The target is a GrpB family protein from Gammaproteobacteria.

Target sequence: MNTNIAVVSYNSDWPHQFNKEKQAILAHLSKANVAALHHIGSTSVPQLCAKPIVDMLLEVNDLDKLDIESEKLRDLGYEIMGEFGIAGRRYFRKGIASRTHHLHAFLAGSDGVKRHLAFRDYLINLRFG

Starting nanobody, numbered sequentially along the chain: EVQLVESGGGLVQPGGSLTLSCAASGSTSNINVMAWYRQAPGKKRELVAGIIDDGAPLYMDSVKGRFTISRDNAKNSVYLQMNSLRAEDTAVYYCTAPTEEQIFKGLPPYWGQGTLVTVSS

Here is the predicted structure of the unmutated complex.
Amino acid sequence: MNTNIAVVSYNSDWPHQFNKEKQAILAHLSKANVAALHHIGSTSVPQLCAKPIVDMLLEVNDLDKLDIESEKLRDLGYEIMGEFGIAGRRYFRKGIASRTHHLHAFLAGSDGVKRHLAFRDYLINLRFG
Amino acid sequence: EVQLVESGGGLVQPGGSLTLSCAASGSTSNINVMAWYRQAPGKKRELVAGIIDDGAPLYMDSVKGRFTISRDNAKNSVYLQMNSLRAEDTAVYYCTAPTEEQIFKGLPPYWGQGTLVTVSS
């Protein structure tokens, strides 16, 4: 059922949902390995309609260390998806029956990080065109 | 790279409707955002509506409730259904479709040639 999620009006609670999940993730991962955790995607853009799935971007210092810790993310309800078609990514998704979160992890400062942030920033500034 | 062709503009009376179409061709596999802009004489070009590849739309307040944006990903096309048209909607309407690489590198987006919409009694 998770393939038919409707686009809804912007929900001003999405930043809070991101921050809540961010704190849960940070409590389960080695803090030394986490460089940053960002709100990305459509729910991070004020006033933009979106599917109500909170997309998150995790920058890590060591992907192999994240792989070792991935079972801790399973304890939070994440499916571990591996690269899922994008080299250098670790992809996780939460909410099997009703999808709530996607987590994209990359090496800190990598092109994957820059691409996701650039897309978010583009959507924020879309009206300047 | 990418070519954009707008169509559907014309002369219409206030309260009327038009459907604009924009088709992208060329290297289109990495187009995740398409948008409509308009430029009235003597005015800056302004965003009208945008749509992401998952169907999420964005509307400016001036058109919300009157215009509907949609896209057909298989055809790399975006449509703008314009209802309840007003004189202030008169403008040249332009389509844009930046690629992922253009967004990543901060490069200028591709633009269409524009299609004129005139709302006049």

All structures and outcomes here come from computational predictions assessed at the binding interface, not from measurements.

## Step 1: Ile52Arg + Gly55Trp + Leu58Trp + Phe104His

This variant was predicted to bind far worse than the starting design. In the original CDR2, Ile52 lay against target Leu123, Gly55 grazed Val7, and Leu58 met Leu48 and Leu126. In CDR3, Phe104 rested on target Asp111, Lys114 and Arg115.

The variant could not be placed reliably on the target. Added charge and bulk near the target's leucines may have spoiled the fit, but no single replacement could be blamed.

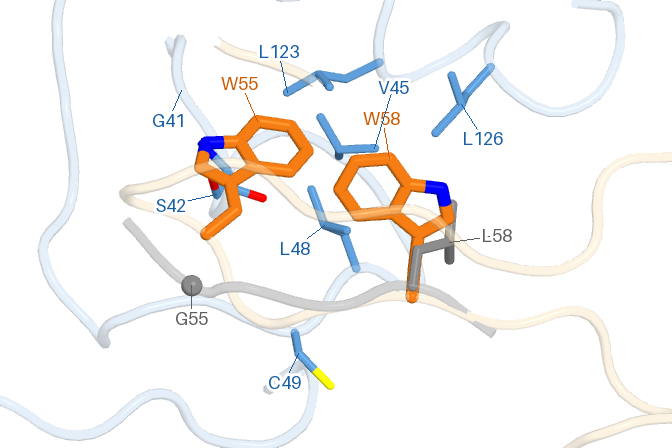
Leu58Trp and Gly55Trp overlaid on the earlier pose near target Leu48, Cys49, Leu123 and Leu126, with old side chains gray, new ones orange and target residues blue. The close-ups each come from a single predicted structure, whose polar contacts are dashed; only those that persist from model to model count as bonds in the text.

## Step 2: Ile52Tyr

Ile52Tyr alone underperformed badly in silico. The binder's isoleucine had offered a compact hydrophobic partner for Leu123, in a target helix, whereas tyrosine gave no dependable binding geometry. The longer, rigid ring was perhaps hard to accommodate there.

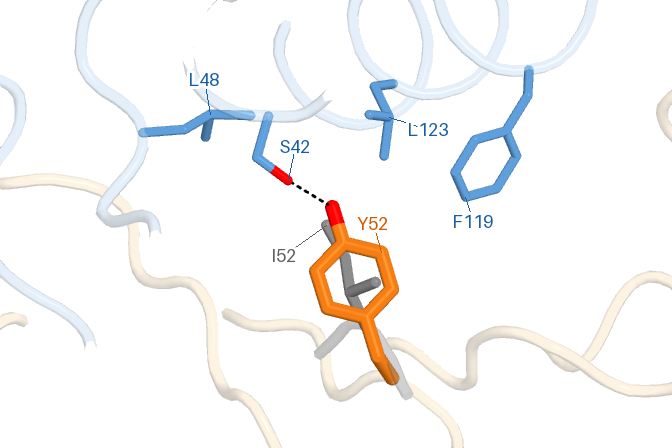
Ile52Tyr with target Ser42, Leu48, Phe119 and Leu123.

## Step 3: Phe104Thr

Predicted binding was much weaker with Phe104Thr in CDR3. The phenylalanine had covered target Asp111, Lys114 and Arg115. Although charged at their tips, lysine and arginine have long hydrocarbon stems that can support a ring. Threonine was probably too short to cover them, though the model was too uncertain to show its contacts.

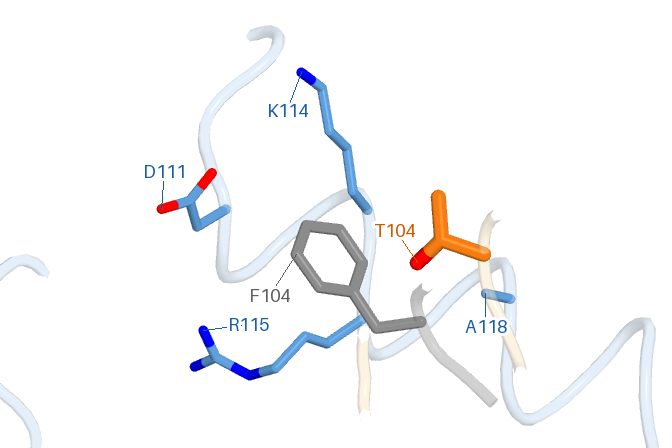
Phe104Thr with target Asp111, Lys114, Arg115 and Ala118.

## Step 4: Phe104Ser

Phe104Ser was also a far poorer predicted binder, again without a trustworthy placement. Serine lacks threonine's branching, so the shared result suggested that the problem was losing the ring against the target helix. The starting nanobody remained the best design so far.

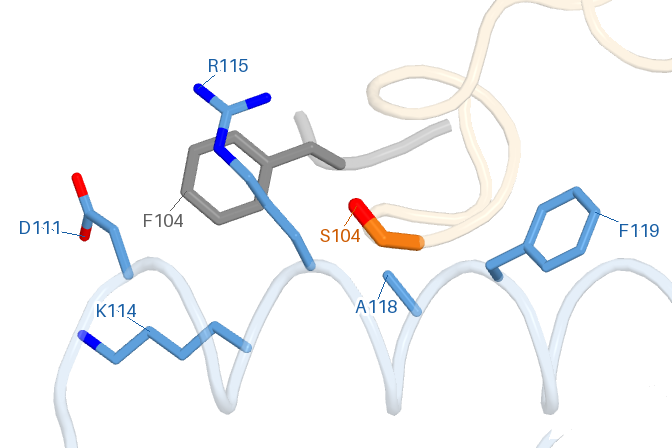
Phe104Ser overlaid on the earlier pose, beside target Asp111, Lys114, Arg115, Ala118 and Phe119.

## Step 5: Asp54Lys

The CDR2 charge reversal Asp54Lys was predicted to bind better and became the best design so far. Aspartate had rested against target Lys51, while the new lysine found no lasting partner. Nearby, binder Ile52 gained contact with target Leu126.

That extra hydrophobic packing may have helped. The contacts at position 54 itself did not explain the gain, since charge alone would favor aspartate beside a lysine.

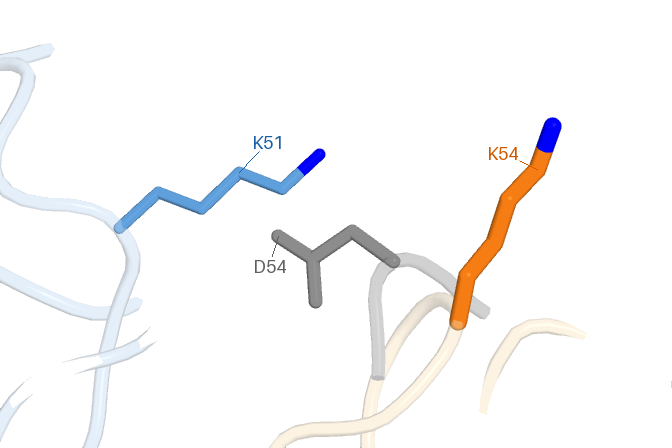
Asp54Lys with target Lys51.

## Step 6: Ile52Tyr + Gly55Val + Ala56Met + Leu58Tyr

Together, these CDR2 replacements were predicted to destabilize the complex greatly. Tyr52 kept target Leu48 and Leu123, reached Ser42 and hydrogen-bonded to the Cys49 backbone, but lost Leu126. Val55 made no consistent contact, Met56 traded target Cys49 for Ala50, and Tyr58 lost target Arg127. Binder Asn32 also left target Phe119.

Every replacement added bulk, so the loop may have fitted less well overall. A new hydrogen bond was not enough to rescue the combination.

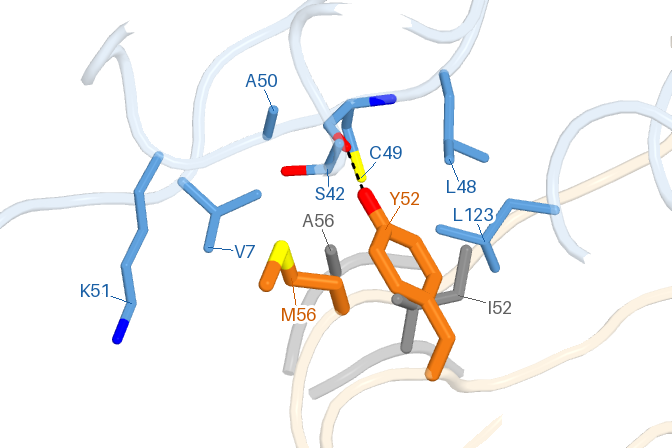
Ile52Tyr and Ala56Met among target Val7, Ser42, Leu48, Cys49, Ala50 and Leu123.

## Step 7: Glu100Trp

With Glu100Trp in CDR3, predicted binding was far weaker. The glutamate had no regular partner at this stage, and tryptophan reached target Phe119, but the nanobody shifted. Its Tyr37 gained a hydrogen bond to the target Leu126 backbone, and its Met60 met Arg127. Meanwhile, binder Ile52 and Leu58 both lost Leu126, and Ala56 lost Val7.

The ring's new contact seemed to come at the expense of packing in CDR2.

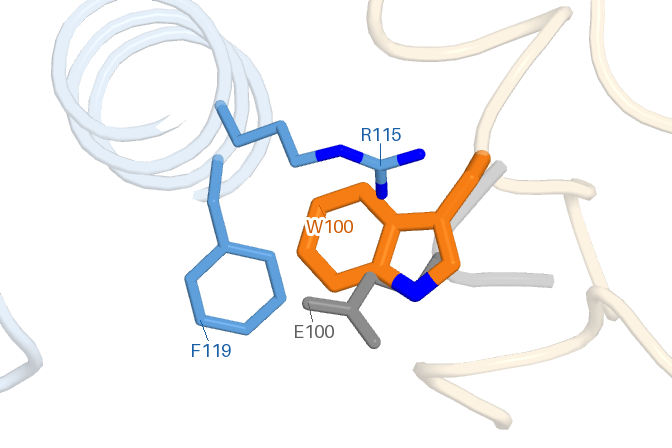
Glu100Trp with target Arg115 and Phe119.

## Step 8: Ile103Met

Ile103Met underperformed the best design so far in silico. This CDR3 isoleucine had fitted against Ala118, Phe119 and Tyr122 on the target helix. Methionine kept the aromatic partners but lost Ala118. Both side chains are hydrophobic, so isoleucine's branched, less flexible shape probably mattered.

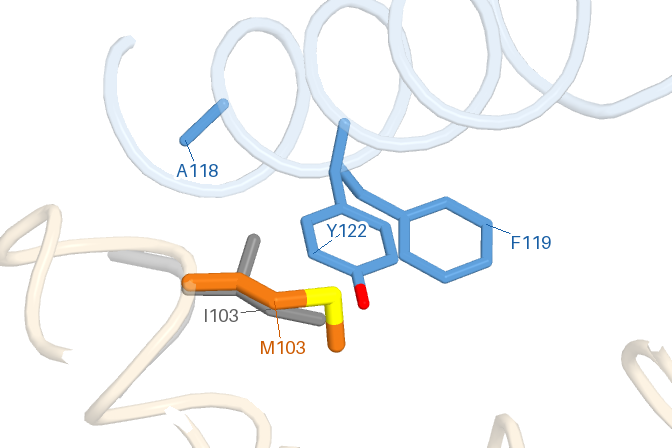
Ile103Met with target Ala118, Phe119 and Tyr122.

## Step 9: Pro57Val

Pro57Val in CDR2 left predicted binding about the same and was not kept. Proline had only brushed target Val7 and Cys49. Valine, which has the backbone NH that proline lacks, settled against Cys49 and formed a backbone-to-backbone hydrogen bond with it.

Elsewhere, binder Val33 gained target Leu123, and binder Tyr37 reached Gly129 and the Leu126 backbone. However, binder Ile52, Ala56 and Leu58 lost target Leu126, Val7 and Arg127, respectively. The gains and losses apparently cancelled.

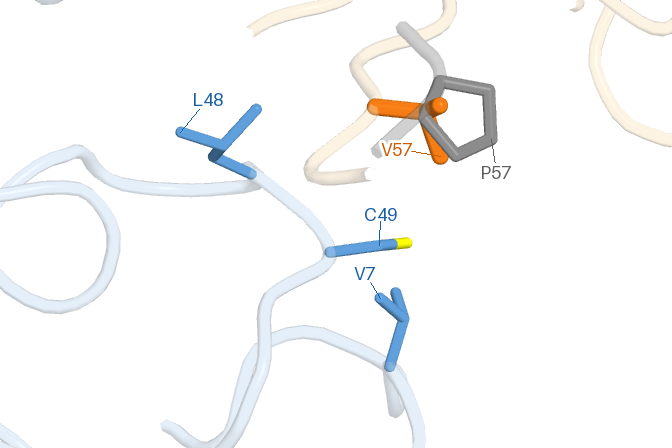
Pro57Val with target Val7, Leu48 and Cys49.

## Step 10: Gly55Asp

Gly55Asp was predicted to stabilize the complex and was carried forward alongside Asp54Lys. The CDR2 glycine had hardly reached target Val7, whereas Asp55 made a backbone-mediated hydrogen bond with target Lys51.

The nanobody also moved. Its Tyr37 met target Gly129 and hydrogen-bonded to the Leu126 backbone, and its framework Leu47 met target Leu48. Binder Ile52 lost Leu48 and Leu126, and Ala56 lost Val7. An acidic residue plausibly suited the surroundings of Lys51, but the benefit could also have come from the repositioning.

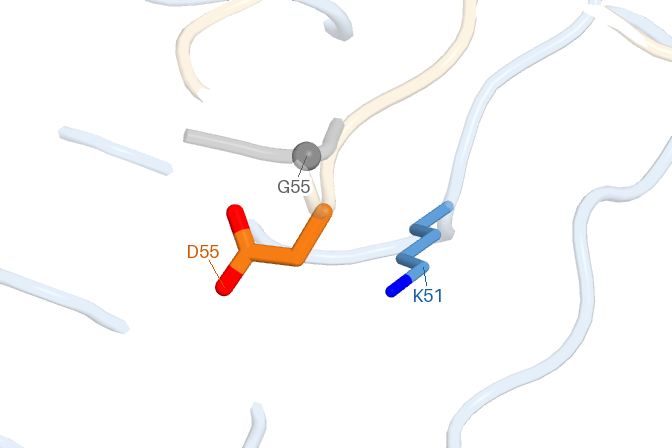
Gly55Asp beside target Lys51, with the old binder overlaid on the new pose.

## Step 11: Asn32Lys + Lys54Asp + Tyr59Glu + Pro98Val

This combination outperformed the best design so far in silico and took its place. Lys32 in CDR1 kept the contact with target Phe119, and Val98 in CDR3 kept target Tyr122. The restored Asp54 again lay against target Lys51. Glu59 in CDR2 gave up the tyrosine's packing with target Val7 and its backbone hydrogen bond with Cys49.

As the pose changed, binder Ile52 regained target Leu48, and Leu58 gained Leu126 and Arg127. Binder Val33 lost Phe119, and Tyr37 lost Leu126 and Gly129. Renewed CDR2 packing may have outweighed the losses, but no replacement was isolated. With step 5 favoring lysine, this result did not establish aspartate as the better residue at 54.

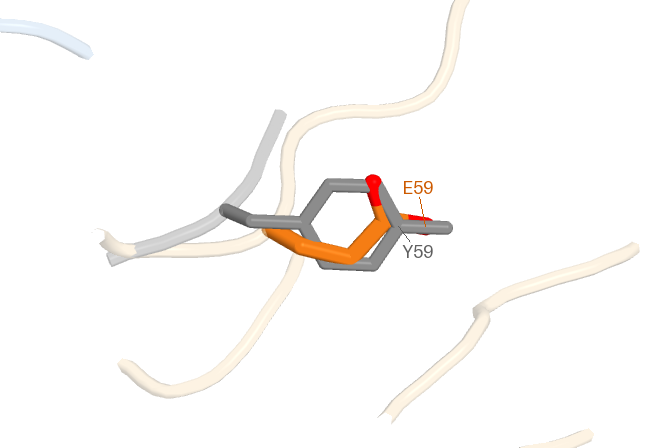
Tyr59Glu with the old binder overlaid on the new pose and no target residue close enough to be drawn.

## Step 12: Val33Ile + Asp54Ser + Ala56Arg + Leu58Val

These replacements made a much poorer predicted binder. Ile33 in CDR1 added target Phe119 to its Tyr122 contact. Ser54 let go of target Lys51, while Arg56 left Val7 for Lys51, bringing like charges together. Val58 held target Leu48 but lost Leu126 and Arg127. In the altered pose, binder Ile52 exchanged Leu48 for Phe119.

Charge repulsion and the shorter side chain at 58 were both plausible causes, which this step could not separate.

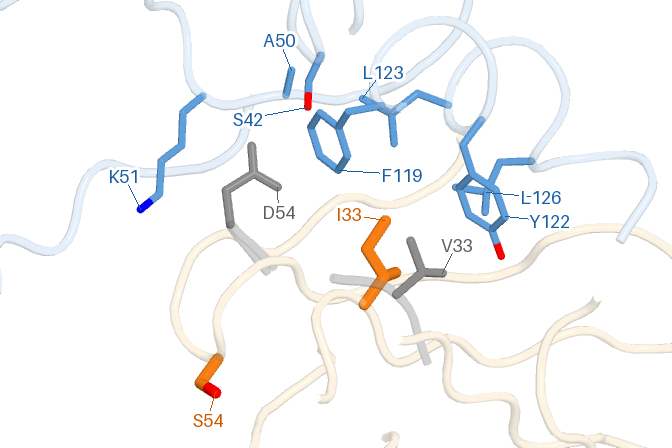
Val33Ile and Asp54Ser with target residues including Lys51, Phe119 and Tyr122.

## Step 13: Leu58Thr

On its own, Leu58Thr was predicted to bind worse. Like valine before it, threonine retained target Leu48 but lost Leu126 and Arg127. Both are shorter than leucine and branch close to the backbone, suggesting that this position needed leucine's nonpolar reach. Size alone was no guarantee, as tryptophan and tyrosine had appeared here in unsuccessful combinations.

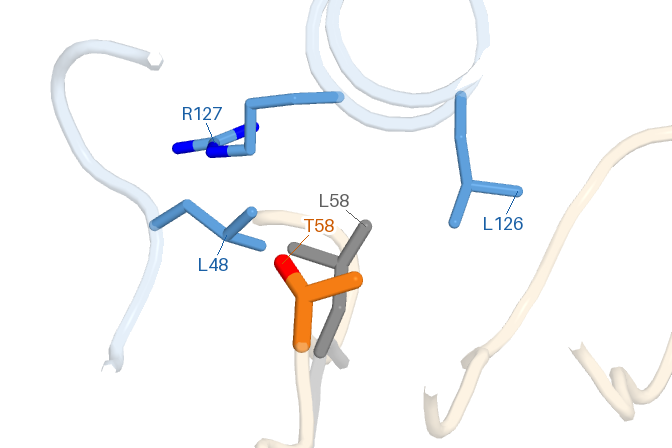
Leu58Thr with target Leu48, Leu126 and Arg127.

## Step 14: Lys32Phe

Lys32Phe in CDR1 weakened predicted binding. Lysine had touched target Phe119, and phenylalanine extended this to Tyr122 and Leu123. Binder Val33 also gained target Leu126, and binder Glu100 gained Phe119. The contacts did not explain the result: broader packing did not make a better design.

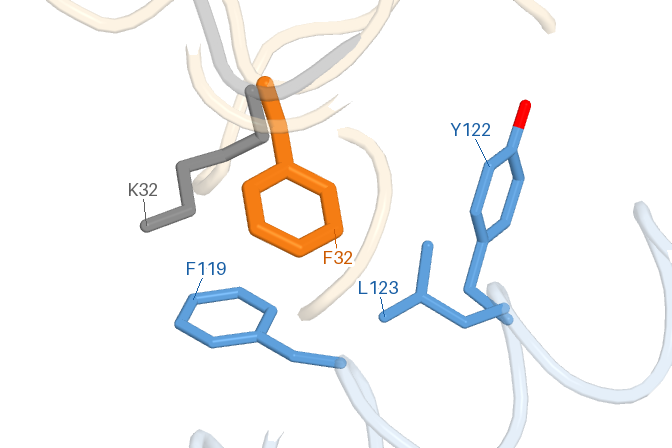
Lys32Phe with target Phe119, Tyr122 and Leu123.

## Step 15: Glu101Arg

Glu101Arg in CDR3 was predicted to destabilize the complex. Glutamate had formed a salt bridge with target Arg115, while the new arginine had no persistent target contact. Exchanging an attractive charge pair for like charges was the likely cost.

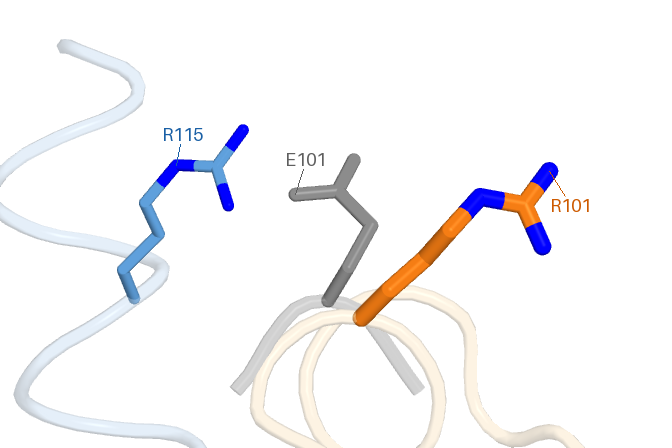
Glu101Arg with target Arg115.

## The best design and what the predictions favored

The best design overall came from step 11 and was predicted to bind far better than the start. It carried Asn32Lys + Gly55Asp + Tyr59Glu + Pro98Val, with position 54 back at aspartate.

Final sequence: EVQLVESGGGLVQPGGSLTLSCAASGSTSNIKVMAWYRQAPGKKRELVAGIIDDDAPLEMDSVKGRFTISRDNAKNSVYLQMNSLRAEDTAVYYCTAVTEEQIFKGLPPYWGQGTLVTVSS

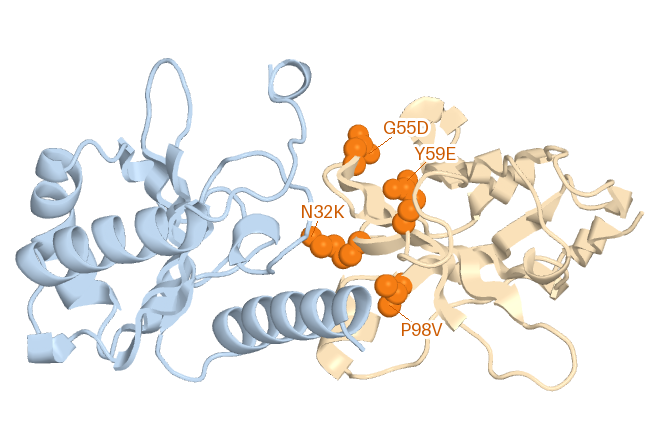
The final complex, with the target pale blue, the binder pale orange and side chains that differ from the start as orange spheres.

The predictions favored medium-sized, branched hydrophobic residues at the core of the interface. Binder Ile52 met target Leu48 and Leu123, Leu58 spanned Leu48, Leu126 and Arg127, and Ile103 fitted Ala118, Phe119 and Tyr122. Around them, binder Val33 and Val98 contacted target Tyr122, Leu47 met Leu126, and lysine was preferred to phenylalanine at 32, beside Phe119.

At the charged patch of target Asp111, Lys114 and Arg115, they favored the binder's Phe104 ring and its acidic Glu100 and Glu101, both salt-bridged to Arg115 in the final model. Aspartate was preferred to glycine at binder position 55, although its hydrogen bond with target Lys51 did not persist, and position 54 showed no settled charge preference.

The changes to avoid, by these predictions, were large aromatics at binder positions 32, 52 and 100, a shorter side chain at 58, a positive charge at 101, methionine at 103 and small polar residues at 104.